Interviewer: The starting design is a 79-residue minibinder against a DUF2007 domain-containing protein from Sphingobacteriaceae.

Target sequence: MSNTWVKIYTSQQFIKSEIVRQVLVDYEIDAVLMNKQDSSYKFGNVEVYVHPDNFDKAVEIIIQNEL

Starting design: SSISREERIEMYKEMLRMIDKDPKLFDRLVKIAEKDDLESAKKVREELKGKDEESYNFVKMFIRFYEENREVIARANAQ

Folding the sequences together gives this model.
Amino acid sequence: MSNTWVKIYTSQQFIKSEIVRQVLVDYEIDAVLMNKQDSSYKFGNVEVYVHPDNFDKAVEIIIQNEL
Amino acid sequence: SSISREERIEMYKEMLRMIDKDPKLFDRLVKIAEKDDLESAKKVREELKGKDEESYNFVKMFIRFYEENREVIARANAQ
């Protein structure tokens, strides 16, 4: 299994991605936020990444909490 | 003393719902947050108090989220 962290969530709204990251951390899943938005025009996405070993659990958490 | 995980998640779900329901209010709050202008956000909150309780509660939650997460937001904007 690759050790490269994988994208679990993406949104054009920073707060949505940050909420997802915080919920995952609440469930003891390490998650990092990657802000790929252009600050001037707000194009792009804010992404959340998890280790591949935690991907299935993270997906389950997102679905169970209707995120 | 502290709110439960369940209560925090319900608050987050309500925030997500309001972002979709009232994108104009959300856009206004985002522009205020980009300037780190807490006083303007509090004025928006007071404009709604007693007039639109749903939006008042949303702005209250937004301000709380902003205050609790200033470092994370600042770091994300610096990237």
């Amino acid at each position: 299994m690759s050790n490269t962290w994988v994208k679990i969530y993406t949104s054009q709204q920073f707060i949505k991605s940050e909420i997802v990251r915080q919920v995952l951390v609440d469930y003891e899943i390490d998650a990092v936020l990657m802000n790929k938005q252009d600050s001037s025009y707000k194009f792009g996405n804010v992404e959340v990444y998890v280790h591949p070993d935690n991907f299935d659990k993270a997906v389950e958490i997102i679905i169970q909490n209707e995120l | 003393s502290s709110i439960s995980r369940e209560e925090r998640i319900e608050m987050y779900k309500e925030m997500l719902r309001m972002i979709d329901k009232d994108p104009k209010l959300f856009d206004r709050l985002v522009k205020i947050a980009e300037k780190d202008d807490l006083e303007s956000a509090k004025k928006v909150r007071e404009e709604l108090k007693g007039k639109d309780e749903e939006s008042y509660n949303f702005v209250k939650m937004f301000i709380r989220f902003y205050e609790e997460n200033r470092e994370v937001i600042a770091r994300a904007n610096a990237q």

How does it sit on the target?

Designer: Mainly through two helices. Binder helix 1 runs along target Ile19, Val23 and Asp26, while helix 4 covers target Phe14, Ile15 and Glu18. All structures and outcomes here are computed predictions, not measurements. Each mutant is compared with the parent sequence, the best design so far.

Interviewer: What does changing binder arginine 8 to histidine do?

Designer: The modelled interaction gets weaker. Arg8 in helix 1 forms a salt bridge with target Asp26. Histidine, shorter and mostly uncharged, hardly reaches that carboxylate, which probably explains the loss.

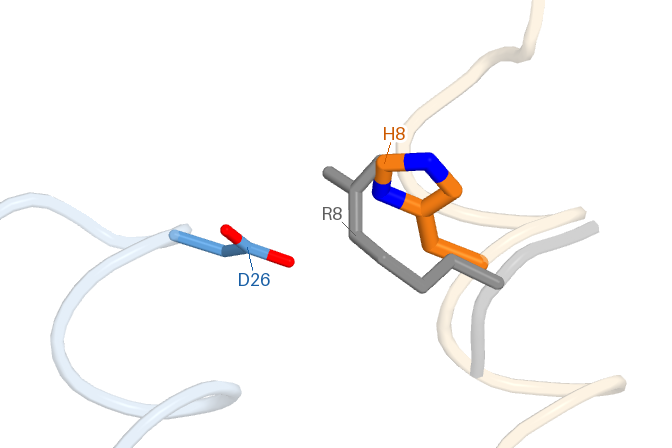
Arginine 8 to histidine beside target Asp26, with the old side chain gray, the new one orange and target residues blue. In every panel, a dashed line is a polar contact in that particular model; only those that persist from model to model count as bonds in the text.

Interviewer: And glutamine 79 to threonine?

Designer: Predicted binding is about the same. The binder's terminal glutamine only grazes target Asn35, and threonine makes no lasting contact, so little seems to be at stake. Glutamine stays.

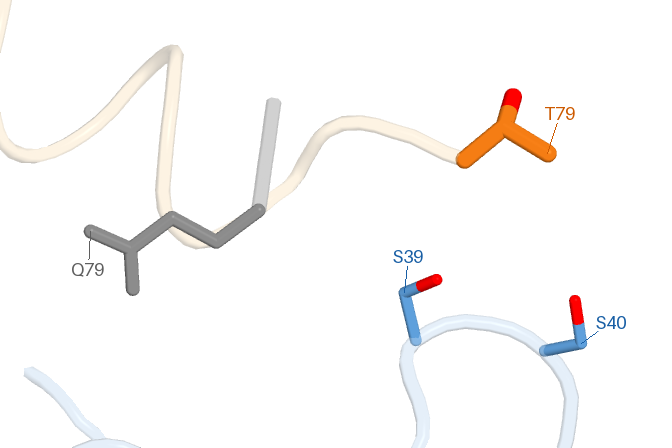
Glutamine 79 to threonine near target Ser39 and Ser40, with the old binder overlaid on the new pose.

Interviewer: What about isoleucine 73 to arginine with glutamine 79 to leucine?

Designer: That pair is expected to reduce affinity. Arginine still lies against target Phe14 from helix 4, and leucine has no steady partner. Nearby, binder Ala76 loses its contact with Phe14 and its backbone hydrogen bond to target Asn35. The helix end may shift, though either substitution could be responsible.

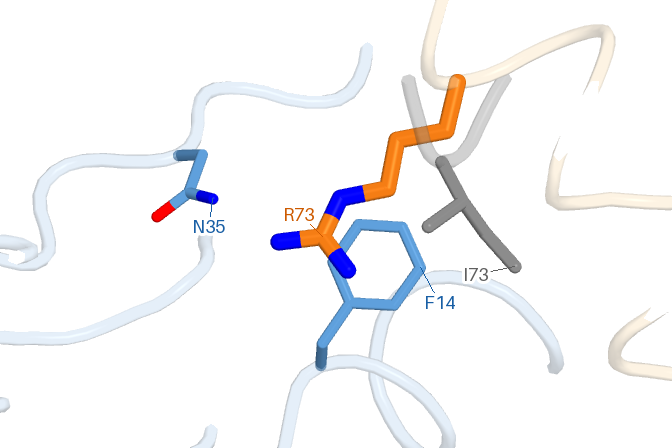
Isoleucine 73 to arginine, with target Phe14 and Asn35.

Interviewer: Arginine 8 to tyrosine, together with glutamate 34 to glutamine?

Designer: This mutant is predicted to bind far more weakly. It has no reliable pose, so its contacts are unknown. Tyrosine cannot replace the salt bridge to target Asp26, a plausible cost, whereas Glu34 in helix 2 only brushes target Lys42 in the parent sequence.

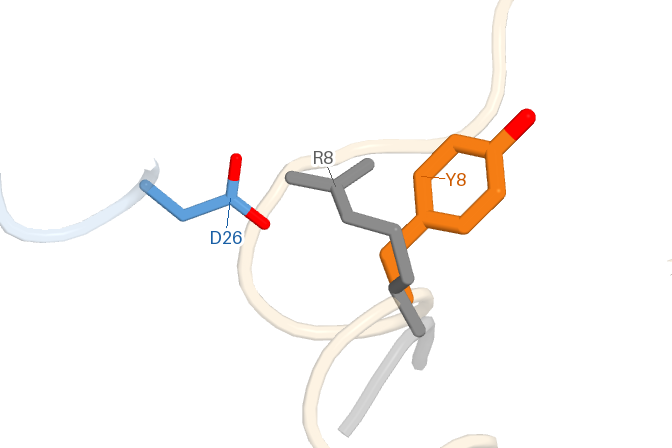
Arginine 8 to tyrosine, with target Asp26.

Interviewer: How do methionine 15 to tyrosine and phenylalanine 62 to isoleucine fare?

Designer: They are predicted to destabilize the complex greatly. Tyr15 in helix 1 gains packing against target Ile19, but Ile62 in helix 4 largely gives up the phenylalanine's contact with target Ile15. Binder Phe65 also leaves Ile19, and binder Lys13 stops packing against target Glu66. The new ring apparently cannot offset those losses.

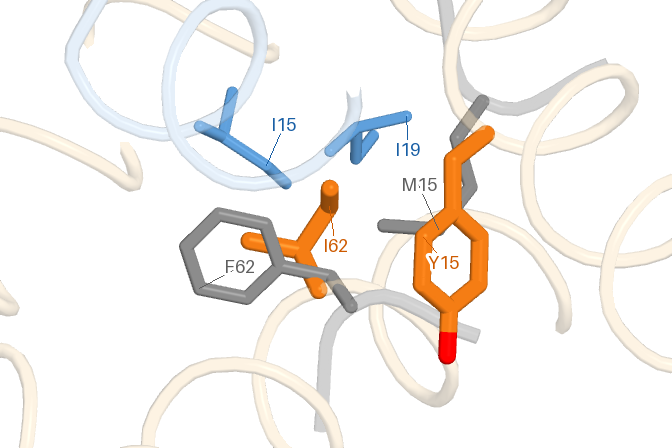
Methionine 15 to tyrosine and phenylalanine 62 to isoleucine, with target Ile15 and Ile19.

Interviewer: Isoleucine 9 to lysine, plus asparagine 77 to histidine?

Designer: Weaker binding is predicted. Ile9 in helix 1 touches target Val23, Tyr27 and Asn65, and lysine keeps only Asn65, perhaps because a charge suits that partly hydrophobic patch poorly. His77 in helix 4 just skims target Lys42. Binder Lys13 and Ala76 lose contacts too, so the cause is not isolated.

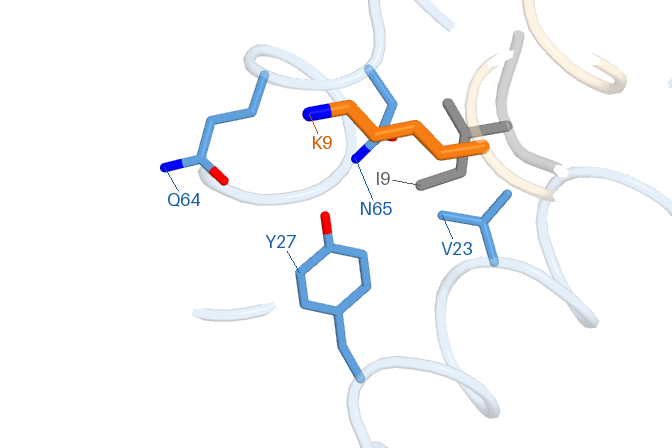
Isoleucine 9 to lysine, with target Val23, Tyr27, Gln64 and Asn65.

Interviewer: What about lysine 42 to tyrosine with valine 72 to lysine?

Designer: The modelled interaction gets stronger, and both enter the parent sequence. Val72 in helix 4 scarcely reaches target Phe14 and Glu18. Lysine lies against both and forms a salt bridge with Glu18, although it nears the like charge of target Arg21, and binder Ile9 and Lys13 lose some packing. Binder position 42, in helix 3, has no steady target contact either way, so Lys72 is the likelier contributor, though the pair cannot prove it.

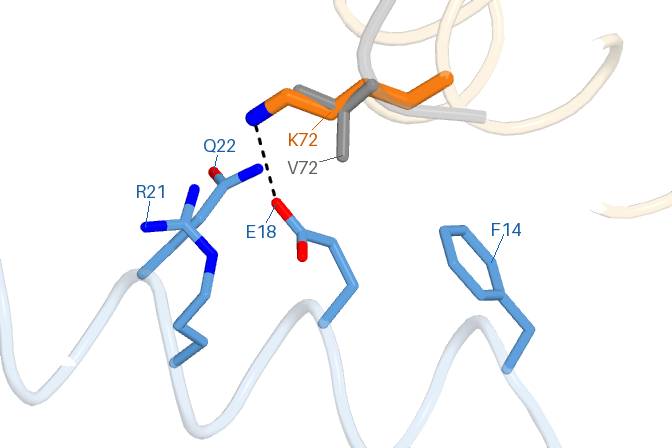
Valine 72 to lysine, with target Phe14, Glu18, Arg21 and Gln22.

Interviewer: And phenylalanine 26 to leucine?

Designer: It is expected to reduce affinity. From helix 2, the ring rests on target Gln13 and Ile15, while leucine only grazes Gln13. Binder Ile19 picks up a contact with target Ile15, but that seems not to replace the ring's broad surface.

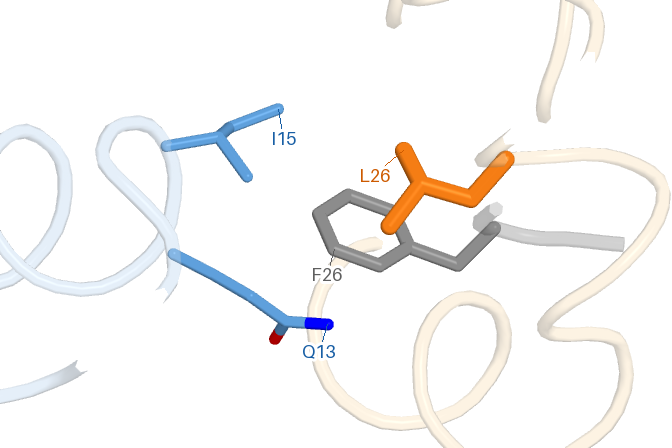
Phenylalanine 26 to leucine, with target Gln13 and Ile15.

Interviewer: Phenylalanine 65 to tyrosine, along with lysine 72 to isoleucine?

Designer: The complex is predicted to be much less stable, with no dependable pose. In the parent sequence, Phe65 of helix 4 sits against target Ile15, Glu18 and Ile19, where an added hydroxyl might be hard to bury. Isoleucine also removes the charge that pairs with Glu18. This mutant alone cannot separate the two effects.

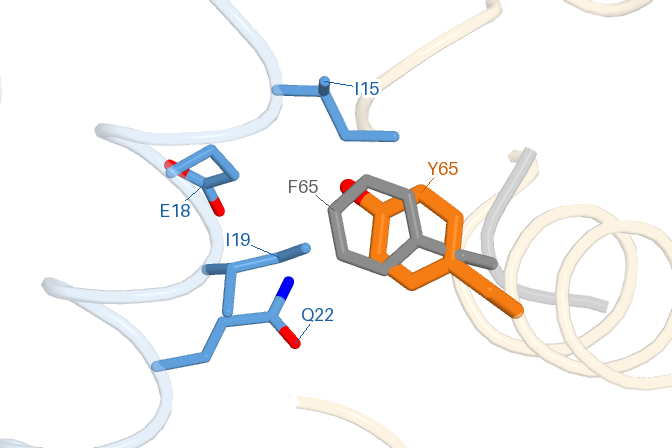
Phenylalanine 65 to tyrosine, with target Ile15, Glu18, Ile19 and Gln22.

Interviewer: What does asparagine 69 to leucine do?

Designer: The modelled interaction gets much weaker. Asn69 in helix 4 hydrogen-bonds to target Gln22. Leucine cannot, and leans on target Phe14 instead, while binder Ile73 and Ala76 lose that ring. A salt bridge from binder Glu34 to target Lys42 also goes. The asparagine may help hold the helix in position.

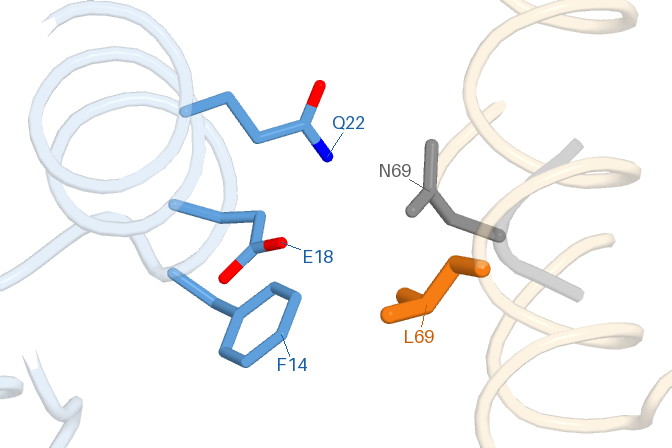
Asparagine 69 to leucine, with target Phe14, Glu18 and Gln22.

Interviewer: Lysine 72 to serine?

Designer: This mutant is predicted to bind more weakly. Serine loses the salt bridge and most of the packing at target Glu18 and Phe14, probably for lack of reach. Binder Ile9 and Ala76 regain contacts without making up the difference.

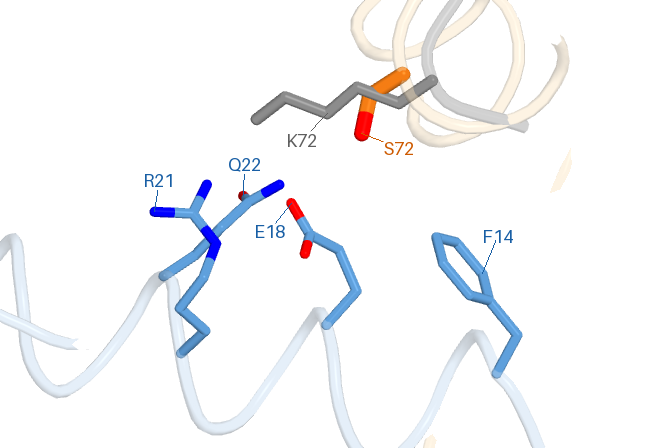
Lysine 72 to serine, with target Phe14, Glu18, Arg21 and Gln22.

Interviewer: How do tyrosine 12 to lysine and aspartate 20 to lysine fare?

Designer: Together they are expected to enhance affinity, and both are carried forward. In helix 1, Lys12 keeps the tyrosine's packing against target Ile19, Gln22 and Val23, trading a hydrogen bond to Gln22 for a salt bridge with target Asp26. Position 20 exchanges its salt bridge with target Lys16 for a hydrogen bond to the backbone of target Glu66. Binder Leu16 also shifts from target Lys16 to Val20. Lysine's hydrocarbon stem and charged tip may suit this hydrophobic surface edged with acids, but neither substitution can take sole credit.

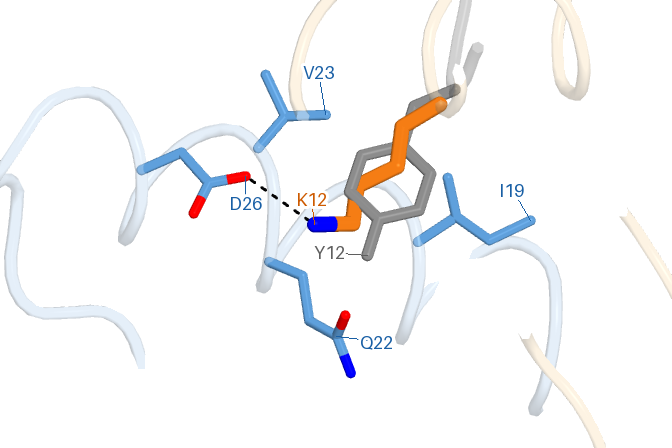
Tyrosine 12 to lysine, with target Ile19, Gln22, Val23 and Asp26.

Interviewer: And phenylalanine 65 to isoleucine?

Designer: That is predicted to destabilize the complex. The ring now spans target Ile15, Glu18, Ile19 and Gln22, and isoleucine retains only Ile15 and Glu18. Binder Lys12 loses Ile19 as well. A smaller, branched side chain seems unable to fill the site.

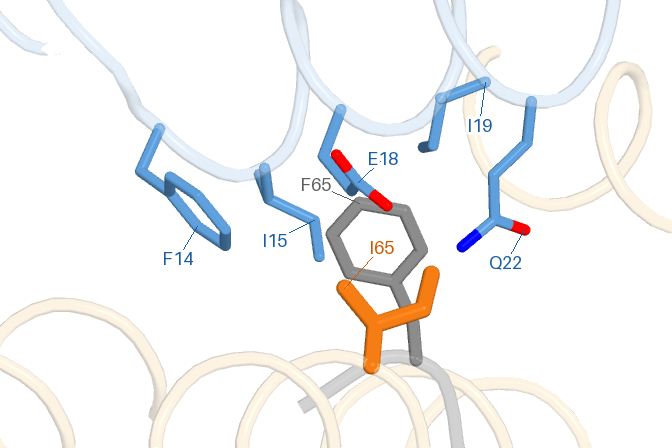
Phenylalanine 65 to isoleucine near target Phe14, Ile15, Glu18, Ile19 and Gln22, with the old binder overlaid on the new pose.

Interviewer: Lysine 13 to leucine?

Designer: The mutant is predicted to bind more tightly and becomes the parent sequence. This helix 1 position gives up a hydrogen bond to target Asn65, but still rests against it and now reaches target Val23. Covering that hydrophobic side chain is probably worth more than the lost polar contact.

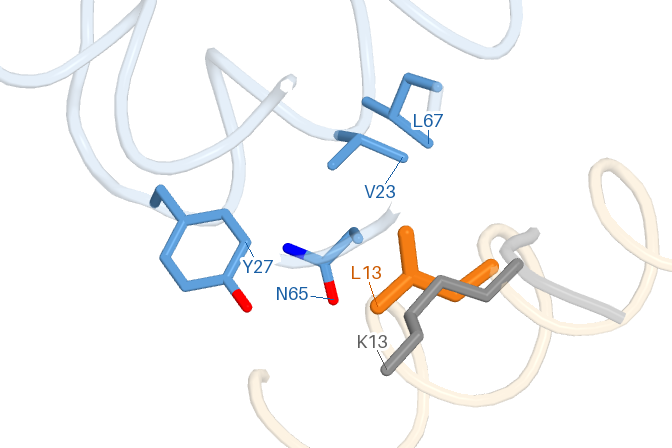
Lysine 13 to leucine, with target Val23, Tyr27, Asn65 and Leu67.

Interviewer: What about leucine 16 to proline with alanine 33 to methionine?

Designer: A large drop in affinity is expected. Leu16 meets target Ile19, Val20 and Leu67. Proline loses Val20 and, lacking a backbone amide hydrogen, may distort helix 1, where binder Lys12 also loses Ile19. Met33 in helix 2 drops alanine's faint contact with target Ile15. Proline is the likelier cause, though it is not isolated.

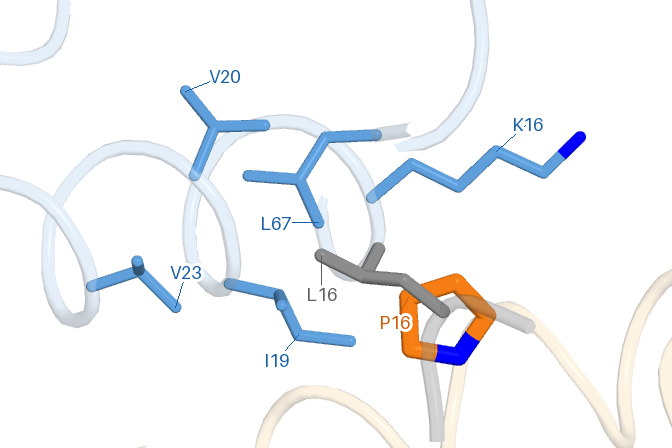
Leucine 16 to proline, with target Lys16, Ile19, Val20, Val23 and Leu67.

Interviewer: Phenylalanine 65 to leucine, plus isoleucine 73 to methionine?

Designer: The modelled interaction gets far weaker. Leucine keeps target Ile15 and Ile19 but loses Glu18 and Gln22, while methionine gives up the isoleucine's hold on target Phe14 and Ile15. The hydrogen bond from binder Asn69 to Gln22 also disappears, suggesting that the pair loosens much of helix 4.

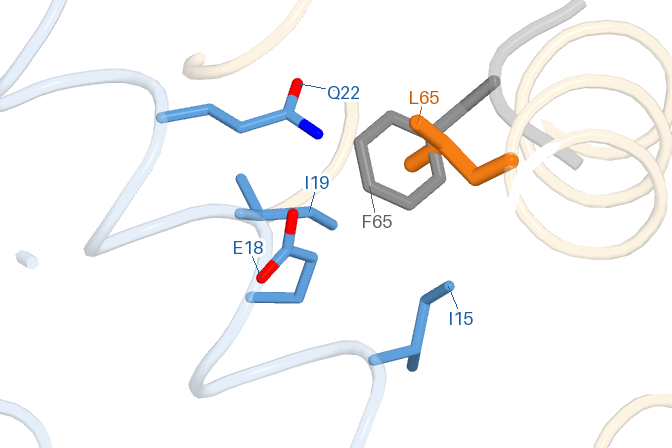
Phenylalanine 65 to leucine, with target Ile15, Glu18, Ile19 and Gln22.

Interviewer: And glutamine 79 to alanine?

Designer: Expected affinity is essentially unchanged, so glutamine stays. Both residues hydrogen-bond to target Ser39 through the backbone, which would explain why the side chain matters little.

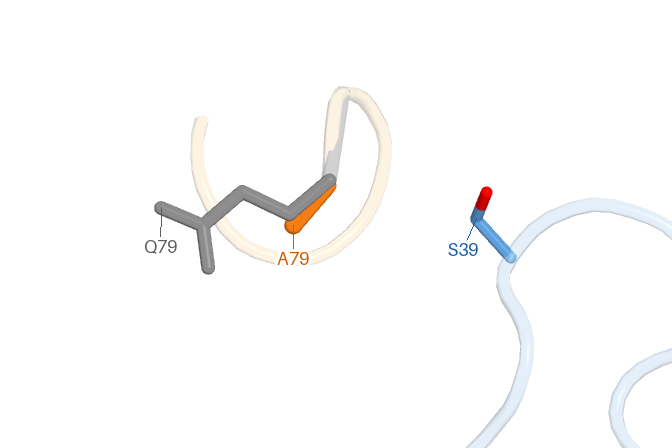
Glutamine 79 to alanine, with target Ser39.

Interviewer: What does phenylalanine 65 to proline do?

Designer: It is predicted to destabilize the complex severely, and no trustworthy pose emerges. Proline removes the ring that covers target Ile15, Glu18, Ile19 and Gln22, and it probably disrupts helix 4 too.

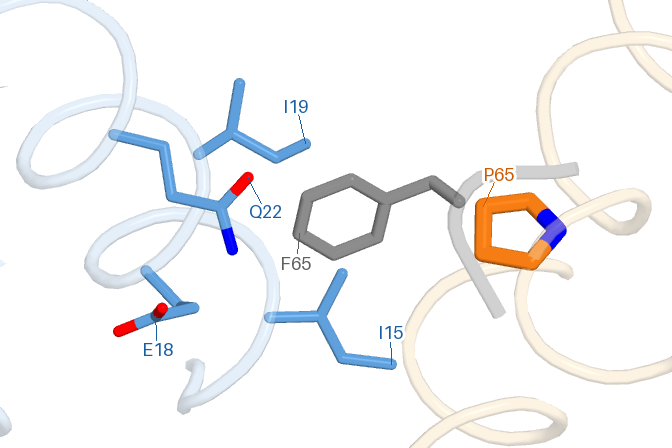
Phenylalanine 65 to proline overlaid on the earlier design's pose, with target Ile15, Glu18, Ile19 and Gln22.

Interviewer: Lysine 72 to isoleucine, on its own?

Designer: Predicted binding holds about level, and lysine stays. Isoleucine loses the salt bridge and the contact with target Phe14, yet still lies against target Glu18. Since valine and serine hardly reach Glu18, packing there may matter more than charge. This also points to Tyr65 as the trouble in the earlier pair with Ile72, although the parent sequence has changed since.

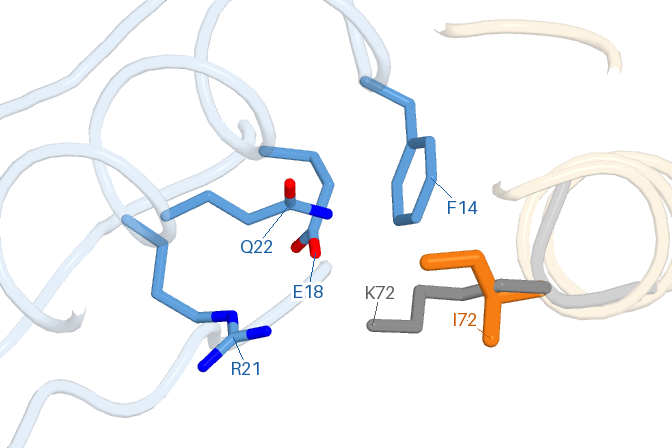
Lysine 72 to isoleucine, with target Phe14, Glu18, Arg21 and Gln22.

Interviewer: Which design comes out best overall?

Designer: The one carrying tyrosine 12 to lysine, lysine 13 to leucine, aspartate 20 to lysine, lysine 42 to tyrosine and valine 72 to lysine. It is predicted to bind far more tightly than the start, with a confidently modelled interface.

Final design: SSISREERIEMKLEMLRMIKKDPKLFDRLVKIAEKDDLESAYKVREELKGKDEESYNFVKMFIRFYEENREKIARANAQ

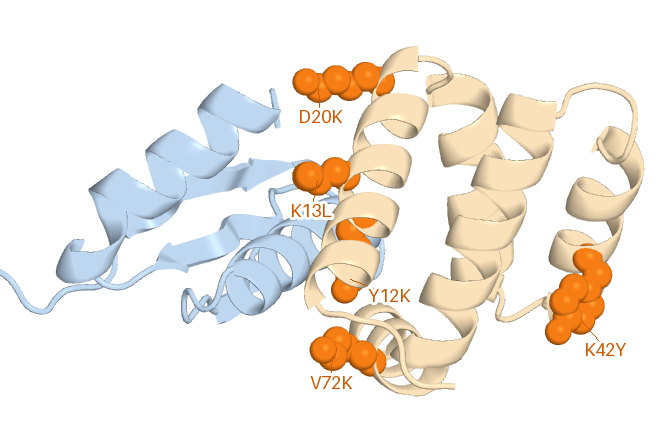
The final complex, with the target pale blue, the binder pale orange and side chains that differ from the start as orange spheres.

Interviewer: So what does this target want from a binder?

Designer: The predictions favor hydrophobic cover along the target helix from Phe14 to Val23. That means phenylalanine at binder positions 26 and 65 and leucine at 13. Paired substitutions suggest, less firmly, keeping binder Ile9, Leu16, Phe62 and Ile73.

Around that core, they favor binder Arg8 against target Asp26, binder Asn69 against target Gln22, and lysines at 12 and 20 taken together. Position 72 seems to need enough reach to meet target Glu18, with lysine or isoleucine both serving, while the side chain at 79 appears to matter little.

They disfavor swapping the interface rings for smaller side chains, removing the polar partners of target Asp26 and Gln22, and placing proline in either main contact helix.